Biochemist: The target is an aminoglycoside phosphotransferase domain-containing protein from Actinomycetes.

Its sequence is: MNDQLFGELLAVAASVLPGEDMDGATLARGGSHEVVLLPGRAAVRVARSPTAAAALPRRTELLRRLAGLGLPFTVPVPLSDVTEVAGRTAVALSCAAWLERTAGWEPPAA

The starting minibinder is: SKLLRRELSNLFDYYIWRAEQIIFGNDSESDEEVKRKAKELGKSLLEATKRVVEEFRKNYGVSEEDLKMVKELFNEYNAER

The two are predicted to dock like this:
Amino acid sequence: MNDQLFGELLAVAASVLPGEDMDGATLARGGSHEVVLLPGRAAVRVARSPTAAAALPRRTELLRRLAGLGLPFTVPVPLSDVTEVAGRTAVALSCAAWLERTAGWEPPAA
Amino acid sequence: SKLLRRELSNLFDYYIWRAEQIIFGNDSESDEEVKRKAKELGKSLLEATKRVVEEFRKNYGVSEEDLKMVKELFNEYNAER
Repeated sequence: MNDQLFGELLAVAASVLPGEDMDGATLARGGSHEVVLLPGRAAVRVARSPTAAAALPRRTELLRRLAGLGLPFTVPVPLSDVTEVAGRTAVALSCAAWLERTAGWEPPAA
Repeated sequence: SKLLRRELSNLFDYYIWRAEQIIFGNDSESDEEVKRKAKELGKSLLEATKRVVEEFRKNYGVSEEDLKMVKELFNEYNAER
């Protein structure tokens, strides 16, 4: 794990969720984002590219609409606005159990 | 039983991983396509869950405690918070 990157992403997460305790935070990767996980509390997604940053507001709004579909799996809910901090675009989402469970998970070979 | 719980947990972990890939895996994909894939994944999850439980019932029987566990596990993985 890149400690400089993690420190930068923790600062972003702290800015997006002011007053939130960063203790116990871990870093995961999901899709086109770095994910700062605050287990049981939140996941802060930070875009890794300009394309991901440009899509983030649209995908955040999409999550609200997906929640209304009655899907049999939980989708994360936005806890913040999409925020630009220190040249990075990020949003805090509810900590859906599936993100904690799937960080680093891979399907079985068979 | 512990076997049924393990099989369903593995199934749910797979579907949850699939859901992340659908929602966040392709920034260029249209919102309508992502929504369509999410609905199809949800339908597929329900069908696969039924199939696992039915196969377990045929091979081992399913108690009322097993059915309660299936409901609780499904809610744990899939309820909104």

Structural biologist: Every structure here, and every gain, loss or lack of change in binding, is computed rather than measured.

Biochemist: Should the binder substitution Y77K go into the affinity-maturation round?

Structural biologist: No; it is predicted to undermine binding. Y77, in the binder's third helix, rests against target R101 and hydrogen-bonds to it. The variant has no reliable placement, perhaps because lysine removes the ring and brings like charges together.

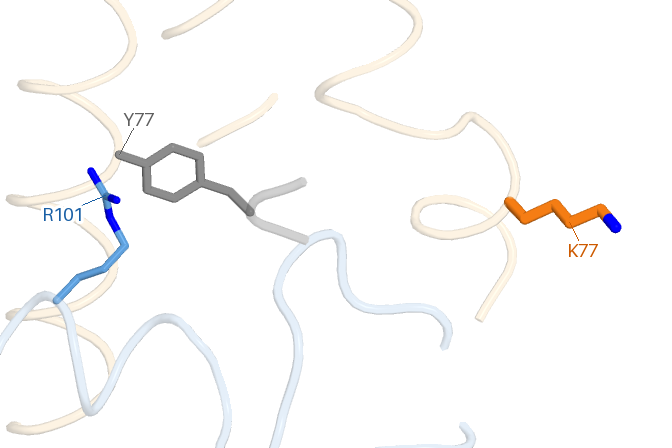
Y77K overlaid on the parent's pose, with the old side chain gray, the new one orange and target R101 blue. Throughout, dashed lines are the polar contacts of just the one model drawn; a bond that most other predictions lack is treated as absent in the text.

Biochemist: Tell me if Y77K/A79G compromises binding.

Structural biologist: Yes, predicted binding is compromised. A79, in the binder's tail, has a backbone hydrogen bond to target T74 in the parent sequence. The new contacts are uncertain, but Y77K alone could account for the loss.

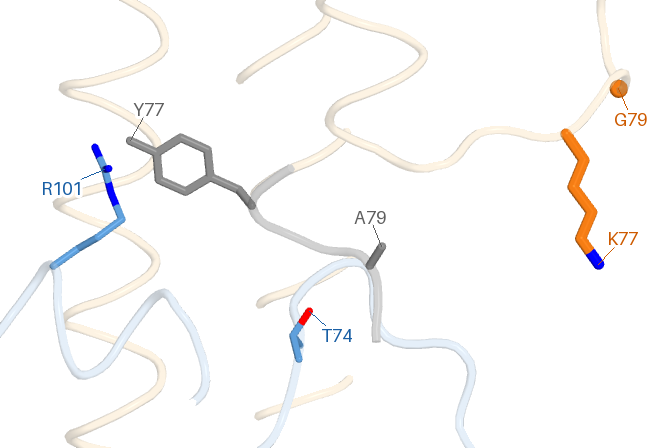
Y77K/A79G overlaid on the parent's pose, beside target T74 and R101.

Biochemist: Would the N26V/E80A variant hurt the binder's grip?

Structural biologist: Yes, it is expected to weaken binding. Both are loop positions: N26 makes a backbone hydrogen bond to target R59, while E80 only grazes target T74. Branched valine may distort its loop, though neither substitution is tested alone.

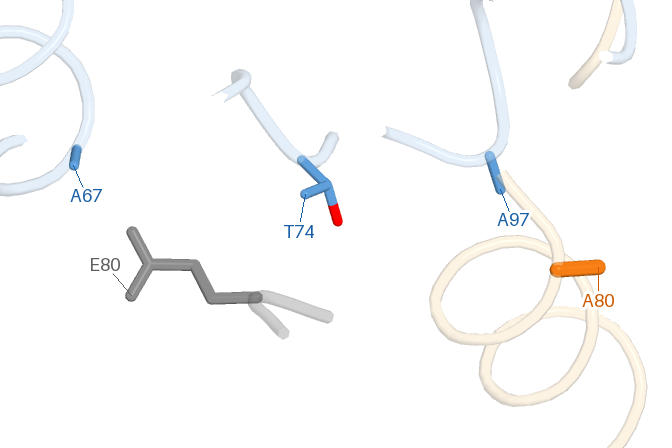
E80A overlaid on the parent's pose, near target T74 and A97.

Biochemist: Should E20N go into the maturation round?

Structural biologist: Optional; predicted binding is about the same, so the parent sequence stays. In the first helix, asparagine keeps the packing on target W98 but gives up glutamate's salt bridge to target R45. Binder A79 also loses its bond to target T74. The salt bridge appears dispensable.

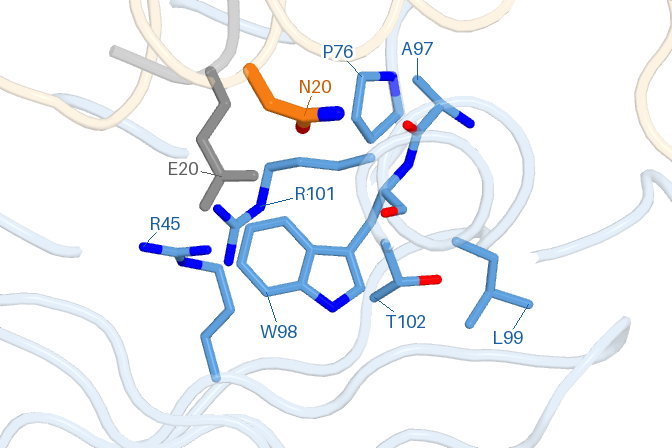
E20N with target R45, W98 and T102.

Biochemist: Tell me if A19I compromises binding.

Structural biologist: Yes, modelled binding suffers. A19, in the first helix, sits against target F73. Isoleucine offers more hydrophobic surface, but this variant has no dependable pose, so contacts cannot explain the loss.

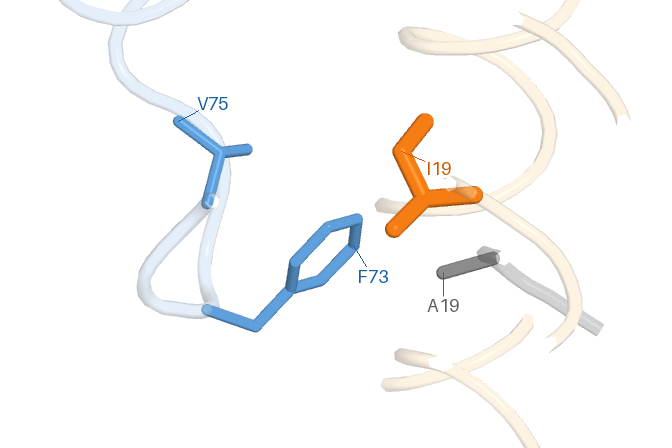
A19I with target F73 and V75.

Biochemist: Would A79I/R81Y loosen the binder's hold?

Structural biologist: Yes, binding is predicted to weaken. In the parent's tail, A79 bonds through the backbone to target T74, and R81 has no lasting partner. Two large hydrophobic groups may shift the tail, but their placement and separate effects are unresolved.

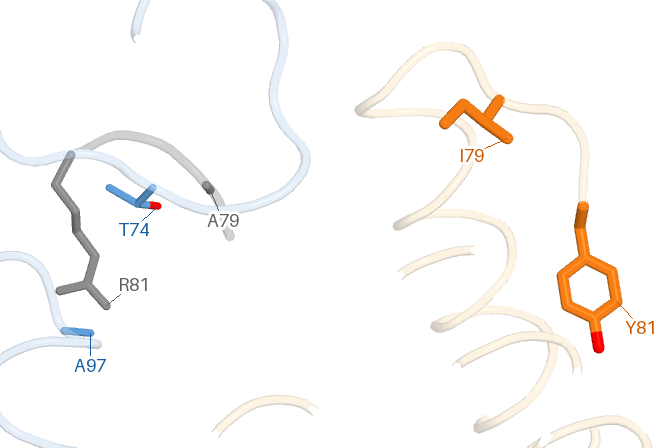
A79I/R81Y overlaid on the parent's pose, near target T74 and A97.

Biochemist: Does D31E belong in the maturation round?

Structural biologist: No; it lowers predicted binding. D31, in the second helix, forms salt bridges with target R58, R59 and R65 and touches target L62. Glutamate keeps the charge, so its extra length probably fits this arginine cluster poorly.

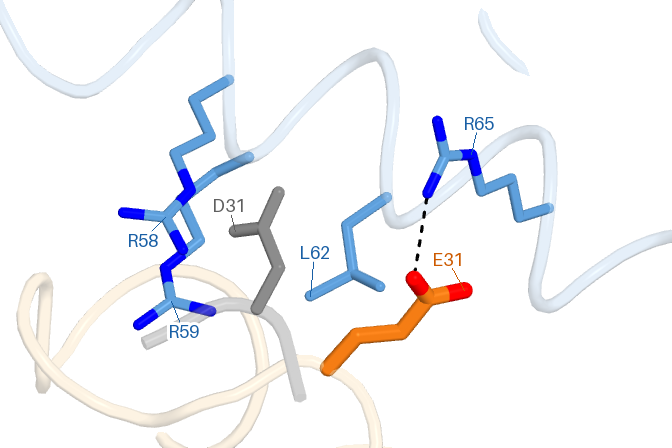
D31E with target R58, R59, L62 and R65.

Biochemist: Tell me if F24Y/L46I compromises binding.

Structural biologist: Yes, in the prediction it does. First-helix F24 nestles among target H33, R45, L63 and W98, while second-helix L46 meets target P72. Burying a hydroxyl could be costly, as could changing leucine's branching; the pair leaves the cause open.

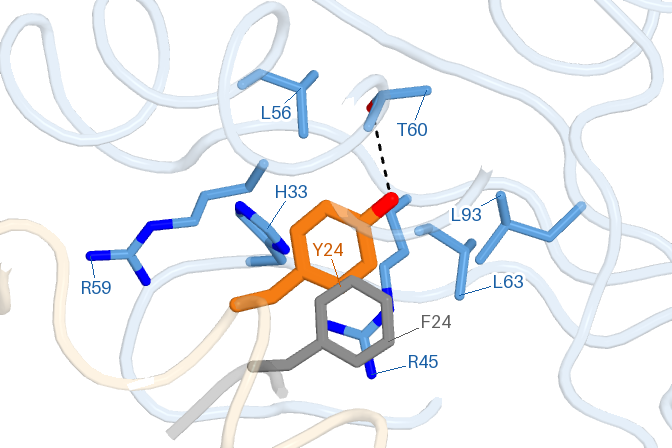
F24Y with target H33, R45, L63 and L93.

Biochemist: Would Y14H hurt the binder's grip?

Structural biologist: Yes, weaker binding is expected. Y14, in the first helix, only brushes target W105, and histidine's contacts are uncertain. So slight a contact explains little.

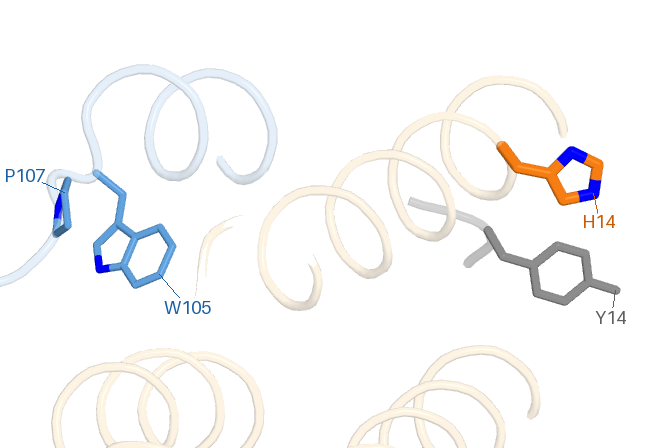
Y14H with target W105 and P107.

Biochemist: Should V62I/F74W go forward?

Structural biologist: No; it is computed to undermine binding. Binder loop residue V62 has no stable target contact, while third-helix F74 lies against target P72. Tryptophan may be too large there, although V62I could also contribute.

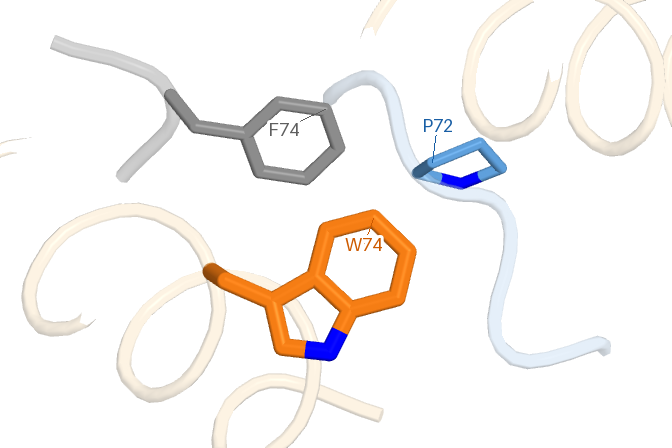
F74W overlaid on the parent's pose, beside target P72.

Biochemist: Tell me if I16A compromises binding.

Structural biologist: Yes, predicted binding falls. I16 reaches from the first helix to target W98 and T102. The variant cannot be placed reliably, but alanine is probably too short to fill that space.

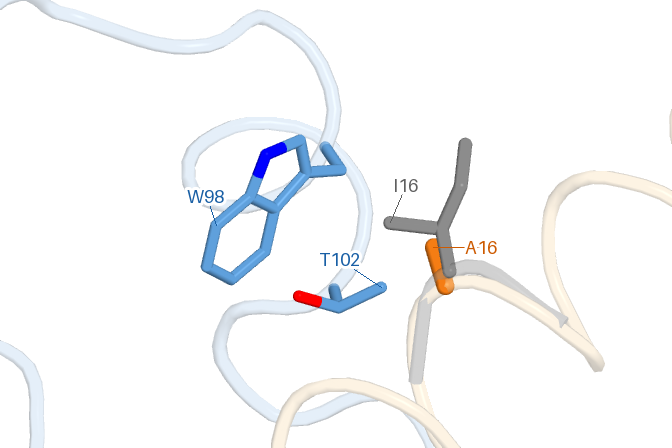
I16A overlaid on the parent's pose, beside target W98 and T102.

Biochemist: Would S9A weaken the binder's hold?

Structural biologist: Yes, that is the prediction. S9, in the first helix, has no persistent target partner, and alanine usually suits helices. The contacts offer no explanation.

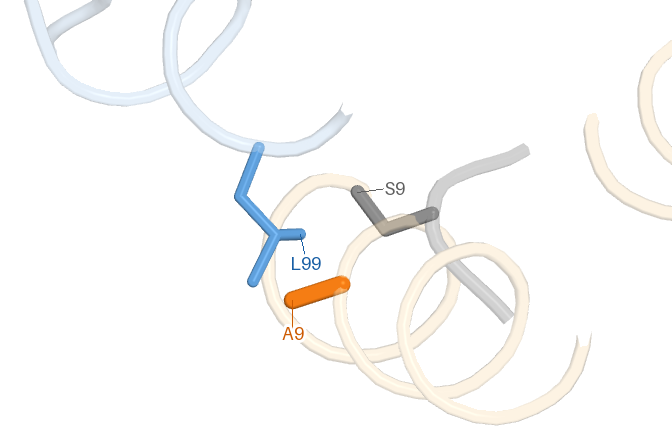
S9A with target L99.

Biochemist: Should Y14Q go into the maturation round?

Structural biologist: No; it is predicted to reduce binding. Like histidine, glutamine leaves the binding arrangement uncertain. Since tyrosine hardly reaches target W105, it may instead support the binder's own fold.

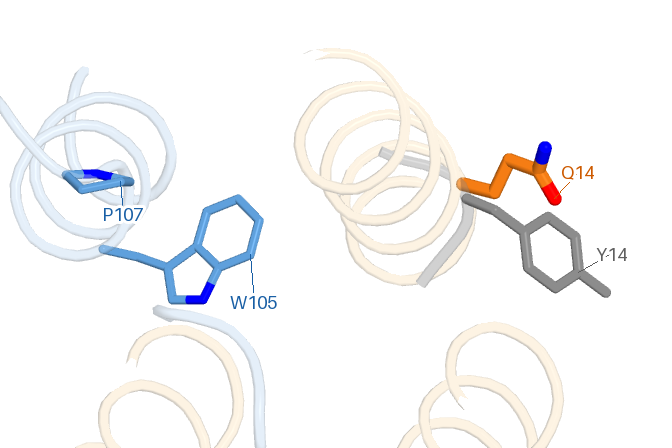
Y14Q with target W105 and P107.

Biochemist: Tell me if E20Y compromises binding.

Structural biologist: Yes, computed binding is compromised. Losing the salt bridge to target R45 is an unlikely cause, since E20N tolerates that. The ring may crowd the area around target W98, though its position is unsettled.

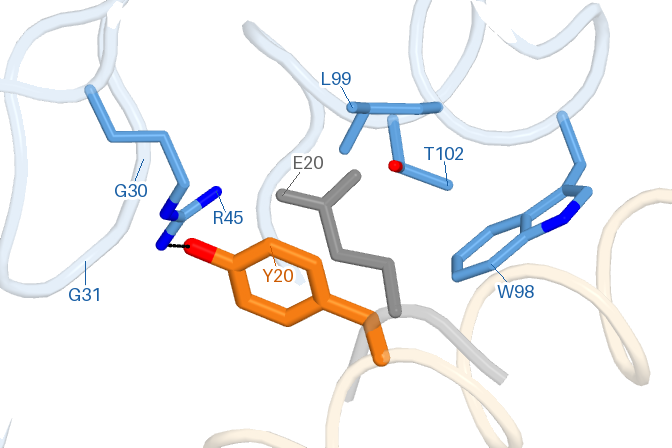
E20Y with target R45, W98 and T102.

Biochemist: Would K35I hurt the binder's grip?

Structural biologist: No, it is predicted to improve it greatly. In the second helix, lysine lies against target L66 and L69, whereas isoleucine meets L62 and L66. An uncharged, branched side chain plausibly suits this leucine patch better.

Elsewhere, binder F24 gains target P76, and binder N78 forms a backbone-to-backbone hydrogen bond with target T74. Binder I23, F24 and D27 lose their packing with target L63, H33 and A52, respectively, suggesting that the whole interface resettles. K35I joins the parent sequence.

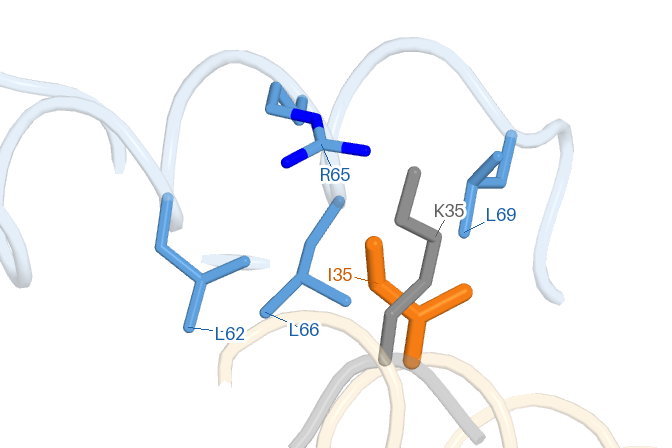
K35I with target L62, R65, L66 and L69.

Biochemist: Should A79G go into the maturation round?

Structural biologist: Optional; modelled binding seems unaffected, and the parent sequence keeps alanine. Glycine loses the backbone hydrogen bond to target T74 and only skims target T74 and A97, so that bond appears to matter little here.

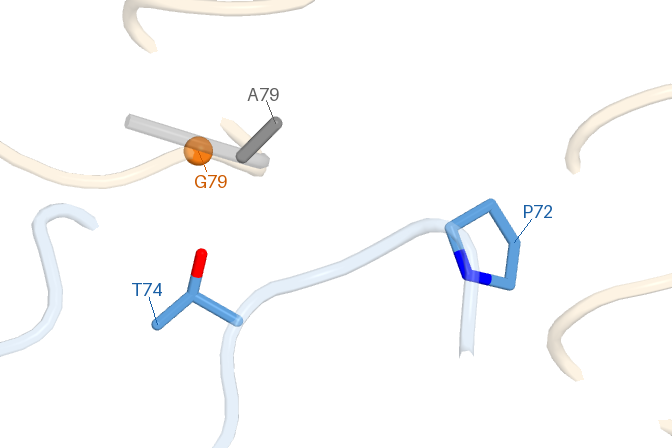
A79G with target P72 and T74.

Biochemist: Tell me if N78F compromises binding.

Structural biologist: It doesn't; it strengthens predicted binding. At the end of the third helix, phenylalanine keeps the backbone pairing with target T74, adds further hydrogen bonding there and leans on target F73. Aromatic packing may steady this end of the binder.

Binder I16 also gains contact with target R101, binder Y77 pairs backbones with target W98, and binder R81 forms a salt bridge with target E100. N78F joins K35I in the parent sequence.

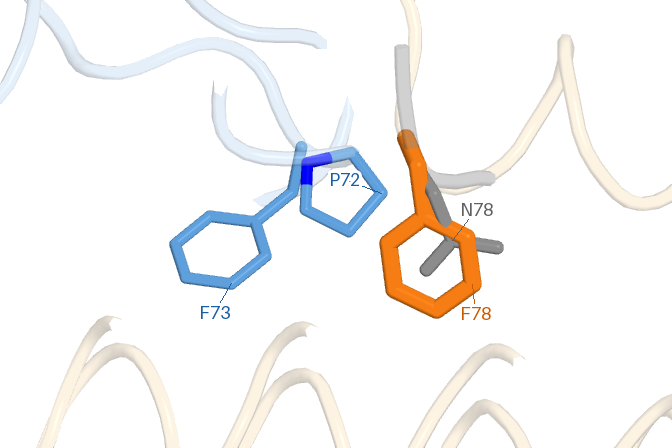
N78F with target P72 and F73.

Biochemist: Would E32D loosen the binder's hold?

Structural biologist: No, binding is expected to hold steady, and the parent sequence keeps glutamate. Either acid at this second-helix position only grazes target R65, which may be why length matters little.

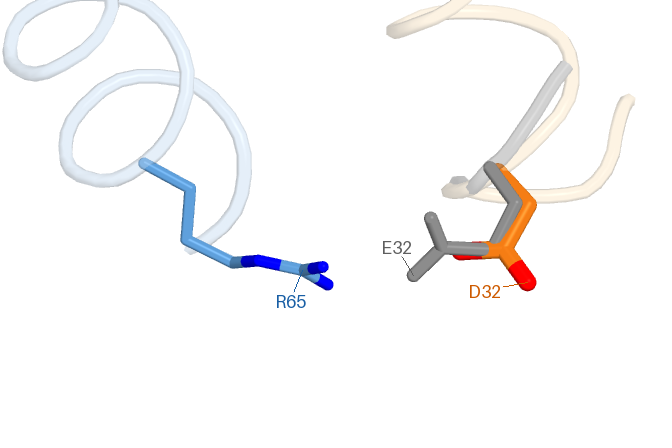
E32D with target R65.

Biochemist: Should A19I/E20N go into the maturation round?

Structural biologist: Yes; it is predicted to boost binding, and both substitutions are kept. I19 contacts target F73 and W98, as alanine does in this parent, perhaps filling the space more fully. E20 here touches target W98 without its original salt bridge; N20 keeps that contact and adds packing and a hydrogen bond with target T102. Binder I23, F24 and L41 lose contact with target L66, P76 and F73, respectively.

In the starting sequence, A19I alone is unfavorable and E20N neutral. The gain may therefore depend on their pairing, on K35I/N78F, or on both.

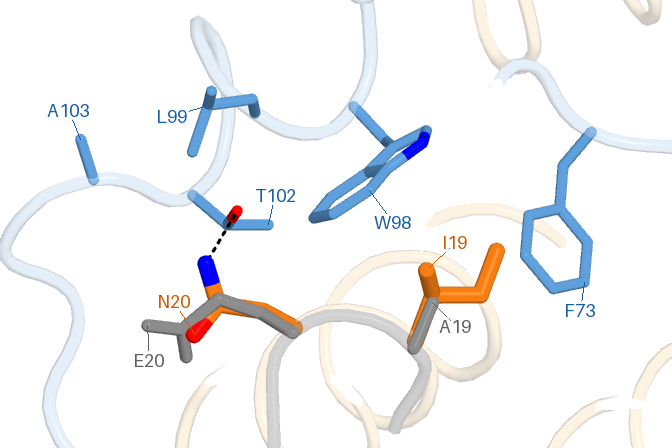
A19I/E20N with target F73, W98 and T102.

Biochemist: Which design comes out best overall?

Structural biologist: A19I/E20N/K35I/N78F, with a confidently modelled interface and far better predicted binding than the start.

Its sequence is: SKLLRRELSNLFDYYIWRINQIIFGNDSESDEEVIRKAKELGKSLLEATKRVVEEFRKNYGVSEEDLKMVKELFNEYFAER

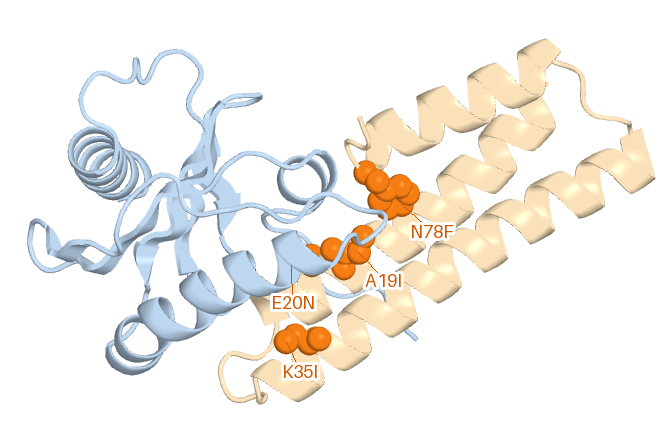
The final complex, with the target pale blue, the binder pale orange and the A19I/E20N/K35I/N78F side chains as orange spheres.

Biochemist: What does this target want from a binder?

Structural biologist: The predictions favor hydrophobic side chains on its hydrophobic patches. The clearest cases are binder I35 against target L62 and L66, and binder F78 against target F73, beside backbone pairing with target T74. Around target W98, they favor aliphatic I16 and I23 and aromatic F24 on the binder, with W17 against target W105 and P107, though among these only I16 is varied alone. With I35 and F78 present, they also favor binder I19 paired with a small, polar N20.

The target's R58 and R65 appear to want a short acid at binder position 31, and tyrosine is worth keeping at binder positions 14 and 77. The predictions argue against lysine facing target R101, shrinking binder I16, lengthening D31 or putting tyrosine at 20. A substitution disfavored alone may still deserve another look once the surrounding interface changes.